# Mutating an antibody Fv against a VapC family toxin

The target is a type II toxin-antitoxin system VapC family toxin from Sphaerotilaceae.

Target sequence: MNVLTLDASAAAAWLLPDEASDAADLLYQQVLGQQTRLQAPGLWSWEVGNLLRMAARRGRLSDADCTQAIAQLGRAQVQLEGPPDEARMQTTLTLARQAVLTYYDASYLEQALRTGTGLATKDSALRQAALRAGVPCIPL

Starting heavy (HC) and light (LC) chains, each numbered sequentially: VH: EVQLVESGGGLIQPGGSLRLSCAASGLTDVYHTNSWVRQAPGKGLEWVSVIIGEDRTNYADSVKGRFTISRDNSKNTLYLQMNSLRAEDTAVYYCARRSLLDDSWGQGTLVTVSS VL: DIQMTQSPSSLSASVGDRVTITCQASQDIDGALNWYQQKPGKAPKLLIYDATSLETGVPSRFSGSGSGTDFTFTISSLQPEDIATYYCQQFYTFEYTFGQGTRLEIK

Computed backbone of the complex, before any changes:
Amino acid sequence: MNVLTLDASAAAAWLLPDEASDAADLLYQQVLGQQTRLQAPGLWSWEVGNLLRMAARRGRLSDADCTQAIAQLGRAQVQLEGPPDEARMQTTLTLARQAVLTYYDASYLEQALRTGTGLATKDSALRQAALRAGVPCIPL
Amino acid sequence: EVQLVESGGGLIQPGGSLRLSCAASGLTDVYHTNSWVRQAPGKGLEWVSVIIGEDRTNYADSVKGRFTISRDNSKNTLYLQMNSLRAEDTAVYYCARRSLLDDSWGQGTLVTVSS
Amino acid sequence: DIQMTQSPSSLSASVGDRVTITCQASQDIDGALNWYQQKPGKAPKLLIYDATSLETGVPSRFSGSGSGTDFTFTISSLQPEDIATYYCQQFYTFEYTFGQGTRLEIK
Repeated sequence: MNVLTLDASAAAAWLLPDEASDAADLLYQQVLGQQTRLQAPGLWSWEVGNLLRMAARRGRLSDADCTQAIAQLGRAQVQLEGPPDEARMQTTLTLARQAVLTYYDASYLEQALRTGTGLATKDSALRQAALRAGVPCIPL
Repeated sequence: EVQLVESGGGLIQPGGSLRLSCAASGLTDVYHTNSWVRQAPGKGLEWVSVIIGEDRTNYADSVKGRFTISRDNSKNTLYLQMNSLRAEDTAVYYCARRSLLDDSWGQGTLVTVSS
Repeated sequence: DIQMTQSPSSLSASVGDRVTITCQASQDIDGALNWYQQKPGKAPKLLIYDATSLETGVPSRFSGSGSGTDFTFTISSLQPEDIATYYCQQFYTFEYTFGQGTRLEIK
């Protein structure tokens, strides 16, 4: 079973029609077929929720589209971690500083490193930091 | 800069066992990817094993079942347990460590497997 | 299992020459490729990561390009201290396989 850590930018390719790609569609099918399992920090759900809200405000999605997008997320069964303890927060801050990332982006890197997974992201700064640290990044 | 120092190499007969150690001068934890890479005399680099995250390990097919990588973070030390050694395992064994700030290699320890 | 094939296996070039080494992956690895330099009797040294990114402290005459399956390493103007063997390494999977190496000599 392949397990990947996933950020909100990777999910955007499933949720926003104007960001779709063949690589993102392939990943979604691998997840539905149980060839790949996805995980993320709990913050992922907040980031995706905000992504949908902003897309609706900008006219990229209707309210009905947002409802459907949430259903699509449910089918992917992304495994969310609970909130970090103090030690994990300290580590995440250190990674953010070292990699010149936001704390949120560093949370995805921290989980991938700690759990030994690859990373699914379209964020170039996060991708570069992951690759520098030896974390494989899948194409999207 | 983190320094890595390998030890435990030497001459051993086929079928024997050795344990290699790699001491790091700085912190070793689950956020560092640790590897063993070997180089037979006059040959290229061959990846041997990796330990990632808390307990995920992987091995080259040529050593799978015979070699075991492990890590003791309280001692900042990486190990390679080598069993059922063969002549083709003769090589310089490097430990390597990767993190955001660091791609460090030791200077290697020679393992010679011969009768 | 991802195999990495380097070409050429060896080459000789003069100081000031442009040197090109190629590496081909047996499957699409996106940009998950490193280039290492190993001088005789020394441990390998990372020069290029993520196919195109120059490691801190590495001279700008070194560069990398490519994605997918085909990758190129270039020394724009060869210097005497560049005598070494060069290796590509993939890290798309957790098997971290190396190419066979390219031995570079000065003539």

All structures and binding changes here are computed from modelled interfaces, not measured.

## Trial 1

Problem: How does HC Y31Q/LC F94Y, in CDR-H1 and CDR-L3, compare with the starting template?

Solution: It is a much poorer predicted binder. In the template, HC Y31 lies against target T91, E110, L113 and R114 and hydrogen-bonds to E110, while LC F94 covers target G116, T117 and P136. The variant cannot be placed reliably, so lost ring packing at HC 31 is only one possible cause.

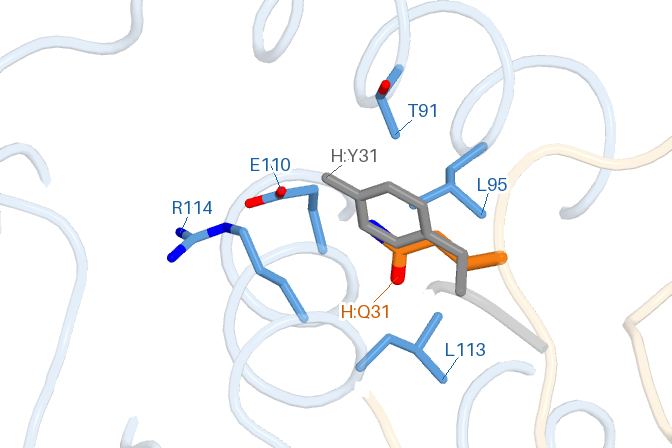
HC Y31Q near target E110, L113 and R114, with the old side chain gray, the new one orange and target residues blue. In every panel, a dashed line is a polar contact in that particular model; only those that persist from model to model count as bonds in the text.

## Trial 2

Problem: What does HC V30P do in CDR-H1?

Solution: Predicted binding is poorer. The valine rests against target R114. Proline may restrict the loop unfavorably in this template, but its pose is too uncertain to tell.

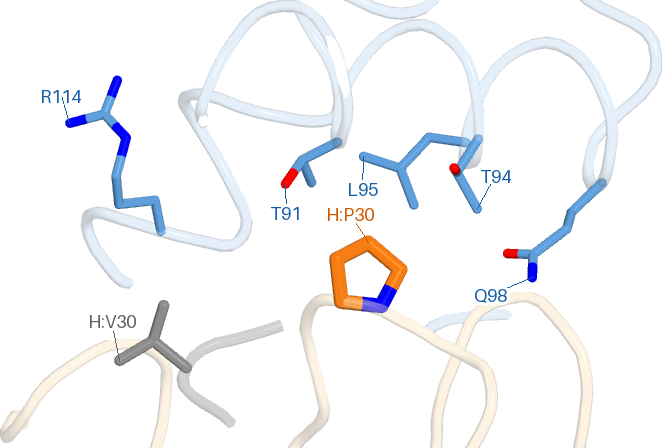
HC V30P, overlaid on the earlier pose, near target T91, L95 and R114.

## Trial 3

Problem: How does HC E54Q/LC F94H, in CDR-H2 and CDR-L3, fare?

Solution: The pair gives a poorer predicted binder. HC E54 makes a backbone-to-backbone hydrogen bond with target R114, which glutamine could in principle keep. Histidine is more polar than LC F94 and may suit target P136 less well. No dependable pose emerges to test either idea.

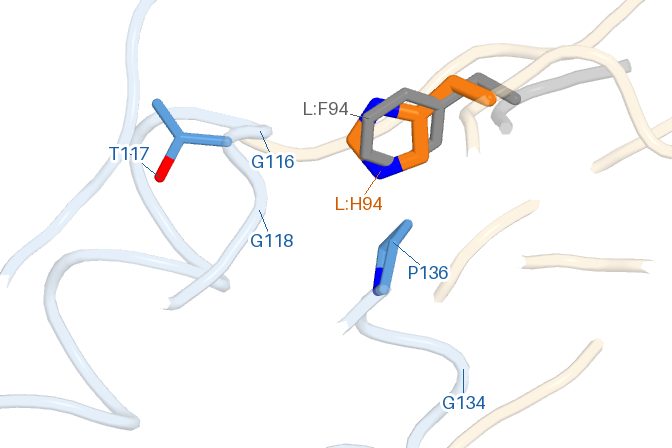
LC F94H near target G116, T117 and P136.

## Trial 4

Problem: What happens with HC E54Y alone?

Solution: This is a poorer predicted binder, with an uncertain pose. The original bond to target R114 uses only backbone, so it does not explain the loss. Like glutamine, tyrosine removes a negative charge that may complement that arginine.

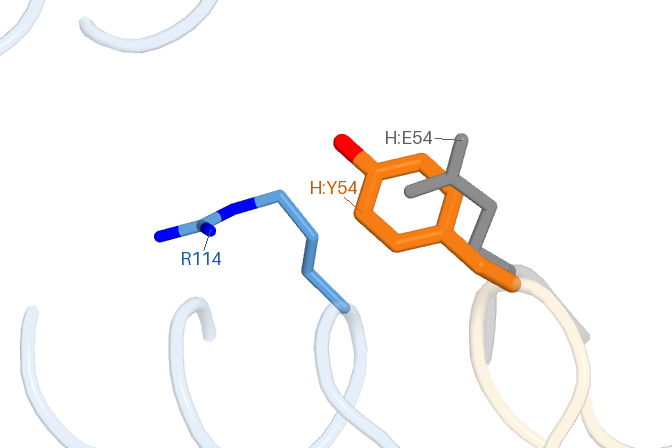
HC E54Y beside target R114.

## Trial 5

Problem: What follows from HC Y31K/G53R, which adds positive charges to CDR-H1 and CDR-H2?

Solution: Predicted binding is much poorer. Lysine replaces the ring lying on target L113 and R114, and arginine replaces a glycine that grazes target L113, R114 and G116. Crowding or repulsion from R114 is plausible, though the model finds no reliable placement.

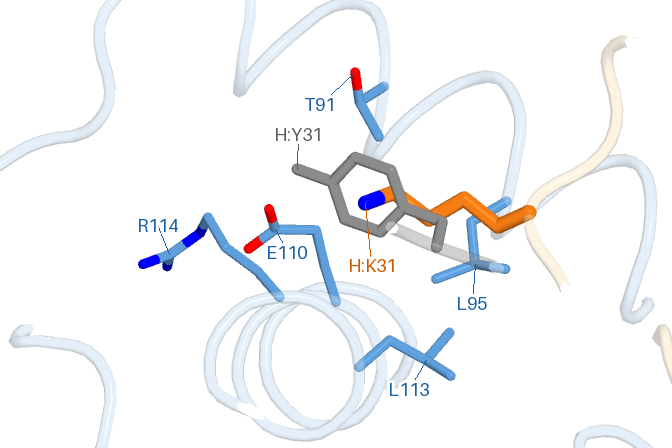
HC Y31K near target E110, L113 and R114.

## Trial 6

Problem: How does HC G53H/LC F91L, in CDR-H2 and CDR-L3, compare?

Solution: It makes a much poorer predicted binder. HC 53 again gains bulk where there may be little room, and LC 91 loses the ring that meets target L131. With the pose unresolved, either mutation could be responsible.

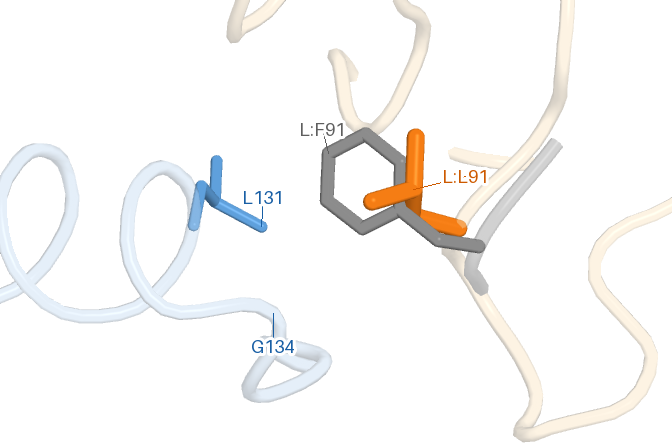
LC F91L near target L131 and G134.

## Trial 7

Problem: What is the effect of HC D29A/LC Y92F, in CDR-H1 and CDR-L3?

Solution: The result is a better predicted binder and becomes the template. HC D29 has no consistent contact, and alanine only brushes target Q98. LC F92 keeps the tyrosine's packing on target P139, so the hydroxyl appears dispensable. HC L101 also gains a backbone hydrogen bond to target R132. Shedding unused polar groups may help, but neither mutation is tested alone.

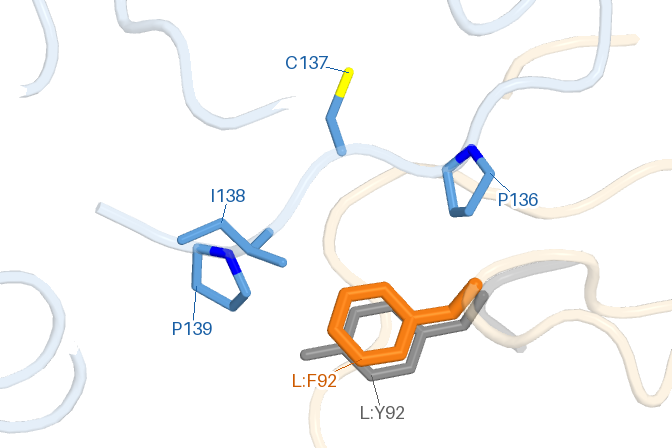
LC Y92F near target P136 and P139.

## Trial 8

Problem: What does HC V30P do on this template?

Solution: This time it is a better predicted binder, and proline is carried forward. The valine now sits against target T91, T94 and L95, and proline keeps those contacts, although a backbone hydrogen bond from HC L100 to target R132 disappears. Proline may stiffen a loop that is already well placed. The contrast with trial 2 shows that a mutation's effect depends on its background.

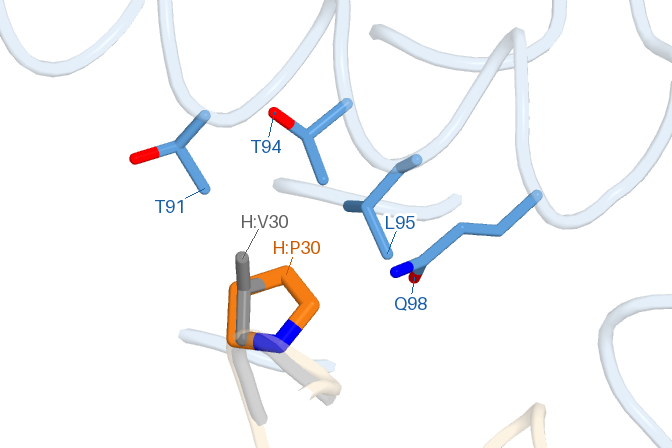
HC V30P near target T91, T94 and L95.

## Trial 9

Problem: How does HC T33I/I52A, in CDR-H1 and CDR-H2, fare?

Solution: Predicted binding is better, making this the new template. HC T33 only skims target A133, whereas isoleucine packs against target G134. Alanine at HC 52 retreats from target G116, and HC R56 gains packing there. LC Y96 gains a hydrogen bond to the target G134 backbone, while HC L101 loses its bond to target R132. Redistributing bulk may fit these exposed glycines better.

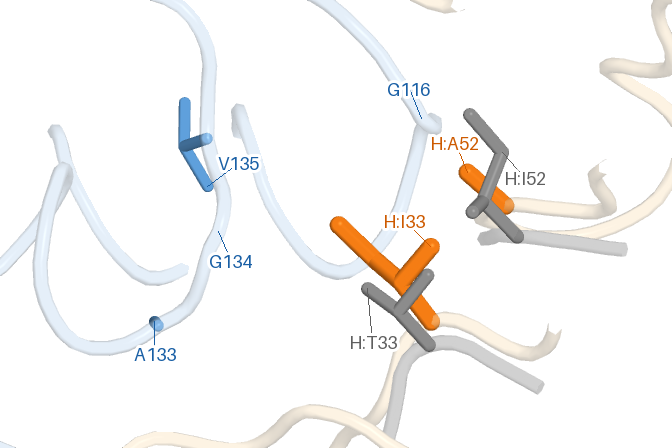
HC T33I/I52A near target G116, A133 and G134.

## Trial 10

Problem: What does LC E95T do in CDR-L3?

Solution: Predicted binding is essentially unchanged, and the template stays. Neither side chain has a lasting target contact. The neighboring LC Y96 loses its hydrogen bond to target G134 at no evident cost.

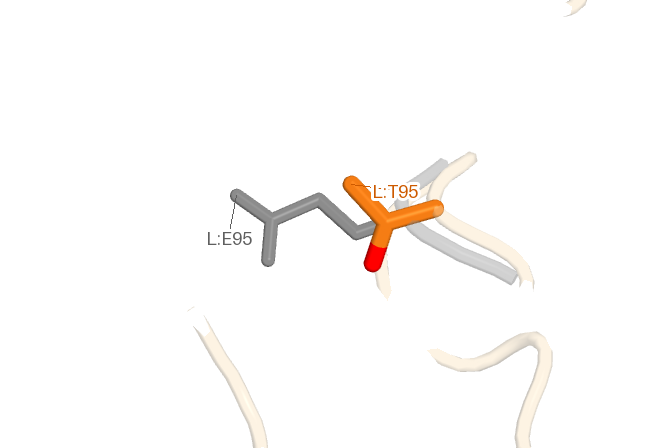
LC E95T, with no target residue close enough to draw.

## Trial 11

Problem: How does HC Y31R/A52L compare with the template?

Solution: It is a much poorer predicted binder. Arginine forms a salt bridge with target E110, but loses the tyrosine's contact with target L95 and brings positive charge close to target R114. Leucine at HC 52 restores fuller contact with target G116. The new salt bridge may not repay the lost ring and the repulsion, although the leucine could also contribute.

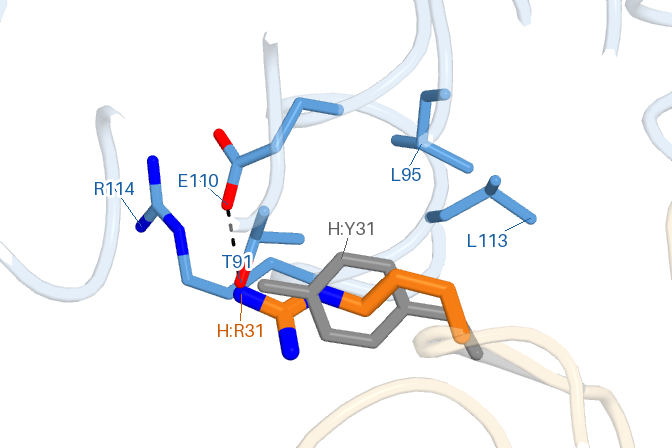
HC Y31R near target L95, E110 and R114.

## Trial 12

Problem: What follows from HC N58H/LC G31T, in the CDR-H2 and CDR-L1 regions?

Solution: The pair is a better predicted binder and is adopted as the template. LC G31 hardly reaches target R127, whereas threonine hydrogen-bonds to it. HC 58 has no steady contact before or after. New hydrogen bonds also join HC R56 to the target T115 backbone and LC D50 to target Q128. Threonine offers the more direct explanation, but is not isolated.

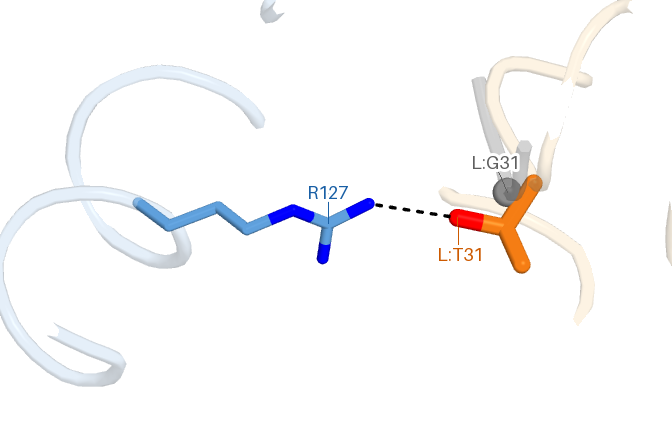
LC G31T beside target R127.

## Trial 13

Problem: What is the effect of HC N34D/L101V, in CDR-H1 and CDR-H3?

Solution: Predicted binding is about the same, so neither mutation is kept. HC 34 stays out of steady contact, and valine meets target Q98 as leucine does. Added packing of HC I33 on target V135 and HC L100 on target L95 brings no net gain.

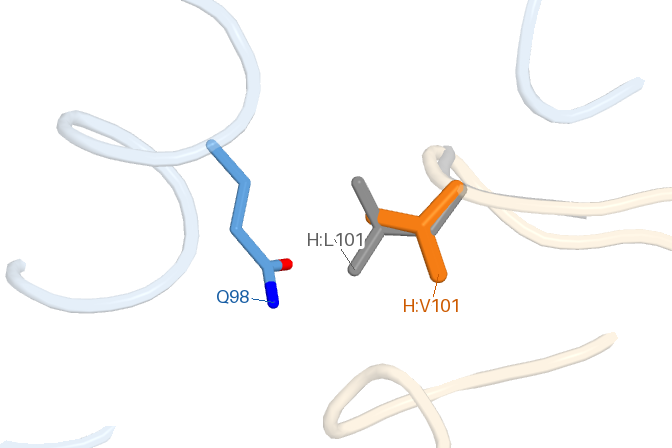
HC L101V beside target Q98.

## Trial 14

Problem: How does HC R98Y/LC D50E, in CDR-H3 and CDR-L2, fare?

Solution: A poorer predicted binder results. HC R98 hydrogen-bonds to the backbone of target L131 and R132, while tyrosine only grazes target A133. At LC 50, glutamate keeps contact with target L131 and trades a hydrogen bond to target Q128 for a salt bridge with target R127. The lost backbone bonds, well suited to arginine's donor groups, may outweigh that bridge.

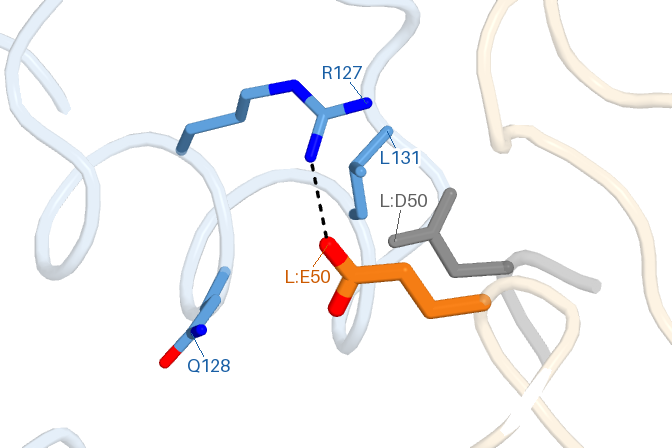
LC D50E near target R127, Q128 and L131.

## Trial 15

Problem: What happens with HC R56Y/LC F94N, in CDR-H2 and CDR-L3?

Solution: Predicted binding is much poorer. Tyrosine removes a positive charge near target R37, but keeps only the target G116 contact, giving up V3, T117 and the T115 backbone bond. Asparagine at LC 94 loses target T117 and P136 and scarcely reaches G116. The salt bridge from LC D30 to target R127 also goes. Both mutations uncover the same target loop, which probably explains the drop.

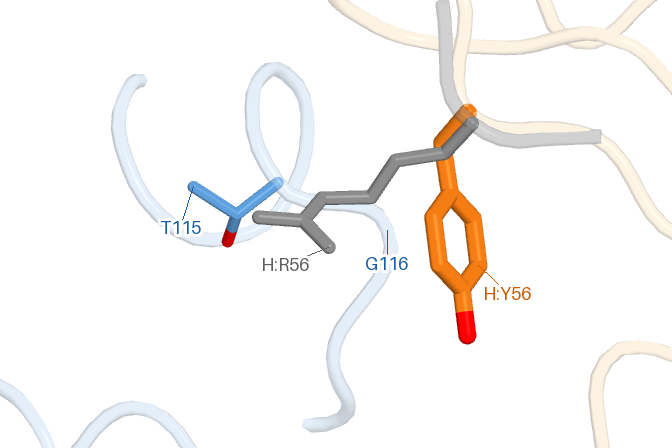
HC R56Y near target T115 and G116, with the old binder overlaid on the new pose.

## Trial 16

Problem: How does HC A29V/S99V, in CDR-H1 and CDR-H3, compare?

Solution: This is a much poorer predicted binder. HC V29 reaches target T91 and T94, but HC P30 loses target T94 and L95, and HC Y31 loses L95 too. HC 99 remains at the fringe of target A133. Despite some added packing by HC I33 and L100, the extra bulk may dislodge CDR-H1 from its seat.

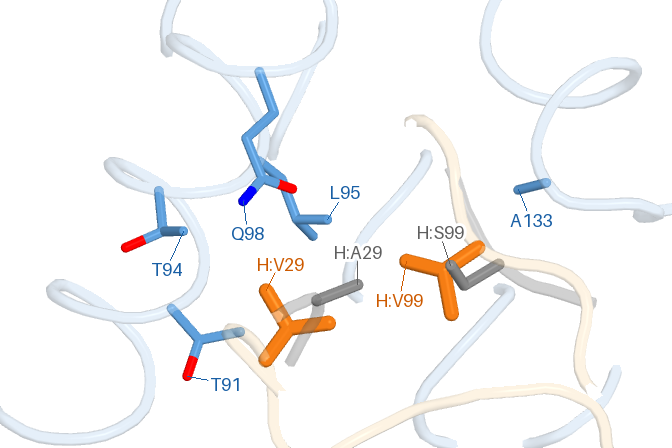
HC A29V/S99V near target T91, T94, L95 and A133.

## What the predictions favor

The best design comes from trial 12 and carries HC D29A/V30P/T33I/I52A/N58H with LC G31T/Y92F. It is a much better predicted binder than the start, with a confidently modelled interface.

Final sequence: VH: EVQLVESGGGLIQPGGSLRLSCAASGLTAPYHINSWVRQAPGKGLEWVSVIAGEDRTHYADSVKGRFTISRDNSKNTLYLQMNSLRAEDTAVYYCARRSLLDDSWGQGTLVTVSS VL: DIQMTQSPSSLSASVGDRVTITCQASQDIDTALNWYQQKPGKAPKLLIYDATSLETGVPSRFSGSGSGTDFTFTISSLQPEDIATYYCQQFFTFEYTFGQGTRLEIK

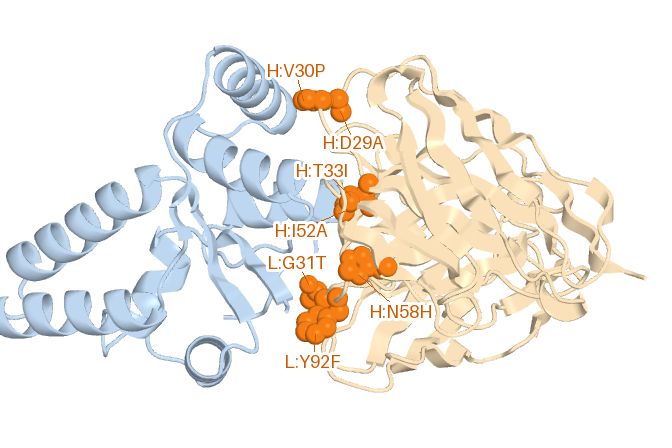
The final complex, with the target pale blue, the binder pale orange and side chains that differ from the start as orange spheres.

Most mutations come in pairs, so preferences at single positions remain inferences. Against the helical target surface around T91, L95 and E110 to R114, the predictions favor alanine at HC 29, proline at HC 30 in that background, and tyrosine at HC 31. HC L100 supplies nonpolar packing against target A99, L109, A129 and A133.

Around target G116 and G134, they favor glycine at HC 53, alanine at HC 52 paired with isoleucine at HC 33, and glutamate at HC 54. Arginines at HC 56 and 98 donate hydrogen bonds to target backbone. Phenylalanines at LC 91, 92 and 94 cover target L131, P139 and P136, respectively, while LC D30, T31 and D50 provide polar partners for target R127 and Q128.

The predictions disfavor replacing the rings at HC 31 and LC 94, enlarging HC 29 or 53, adding positive charge near target R114, and giving up established packing or backbone bonds for a new salt bridge.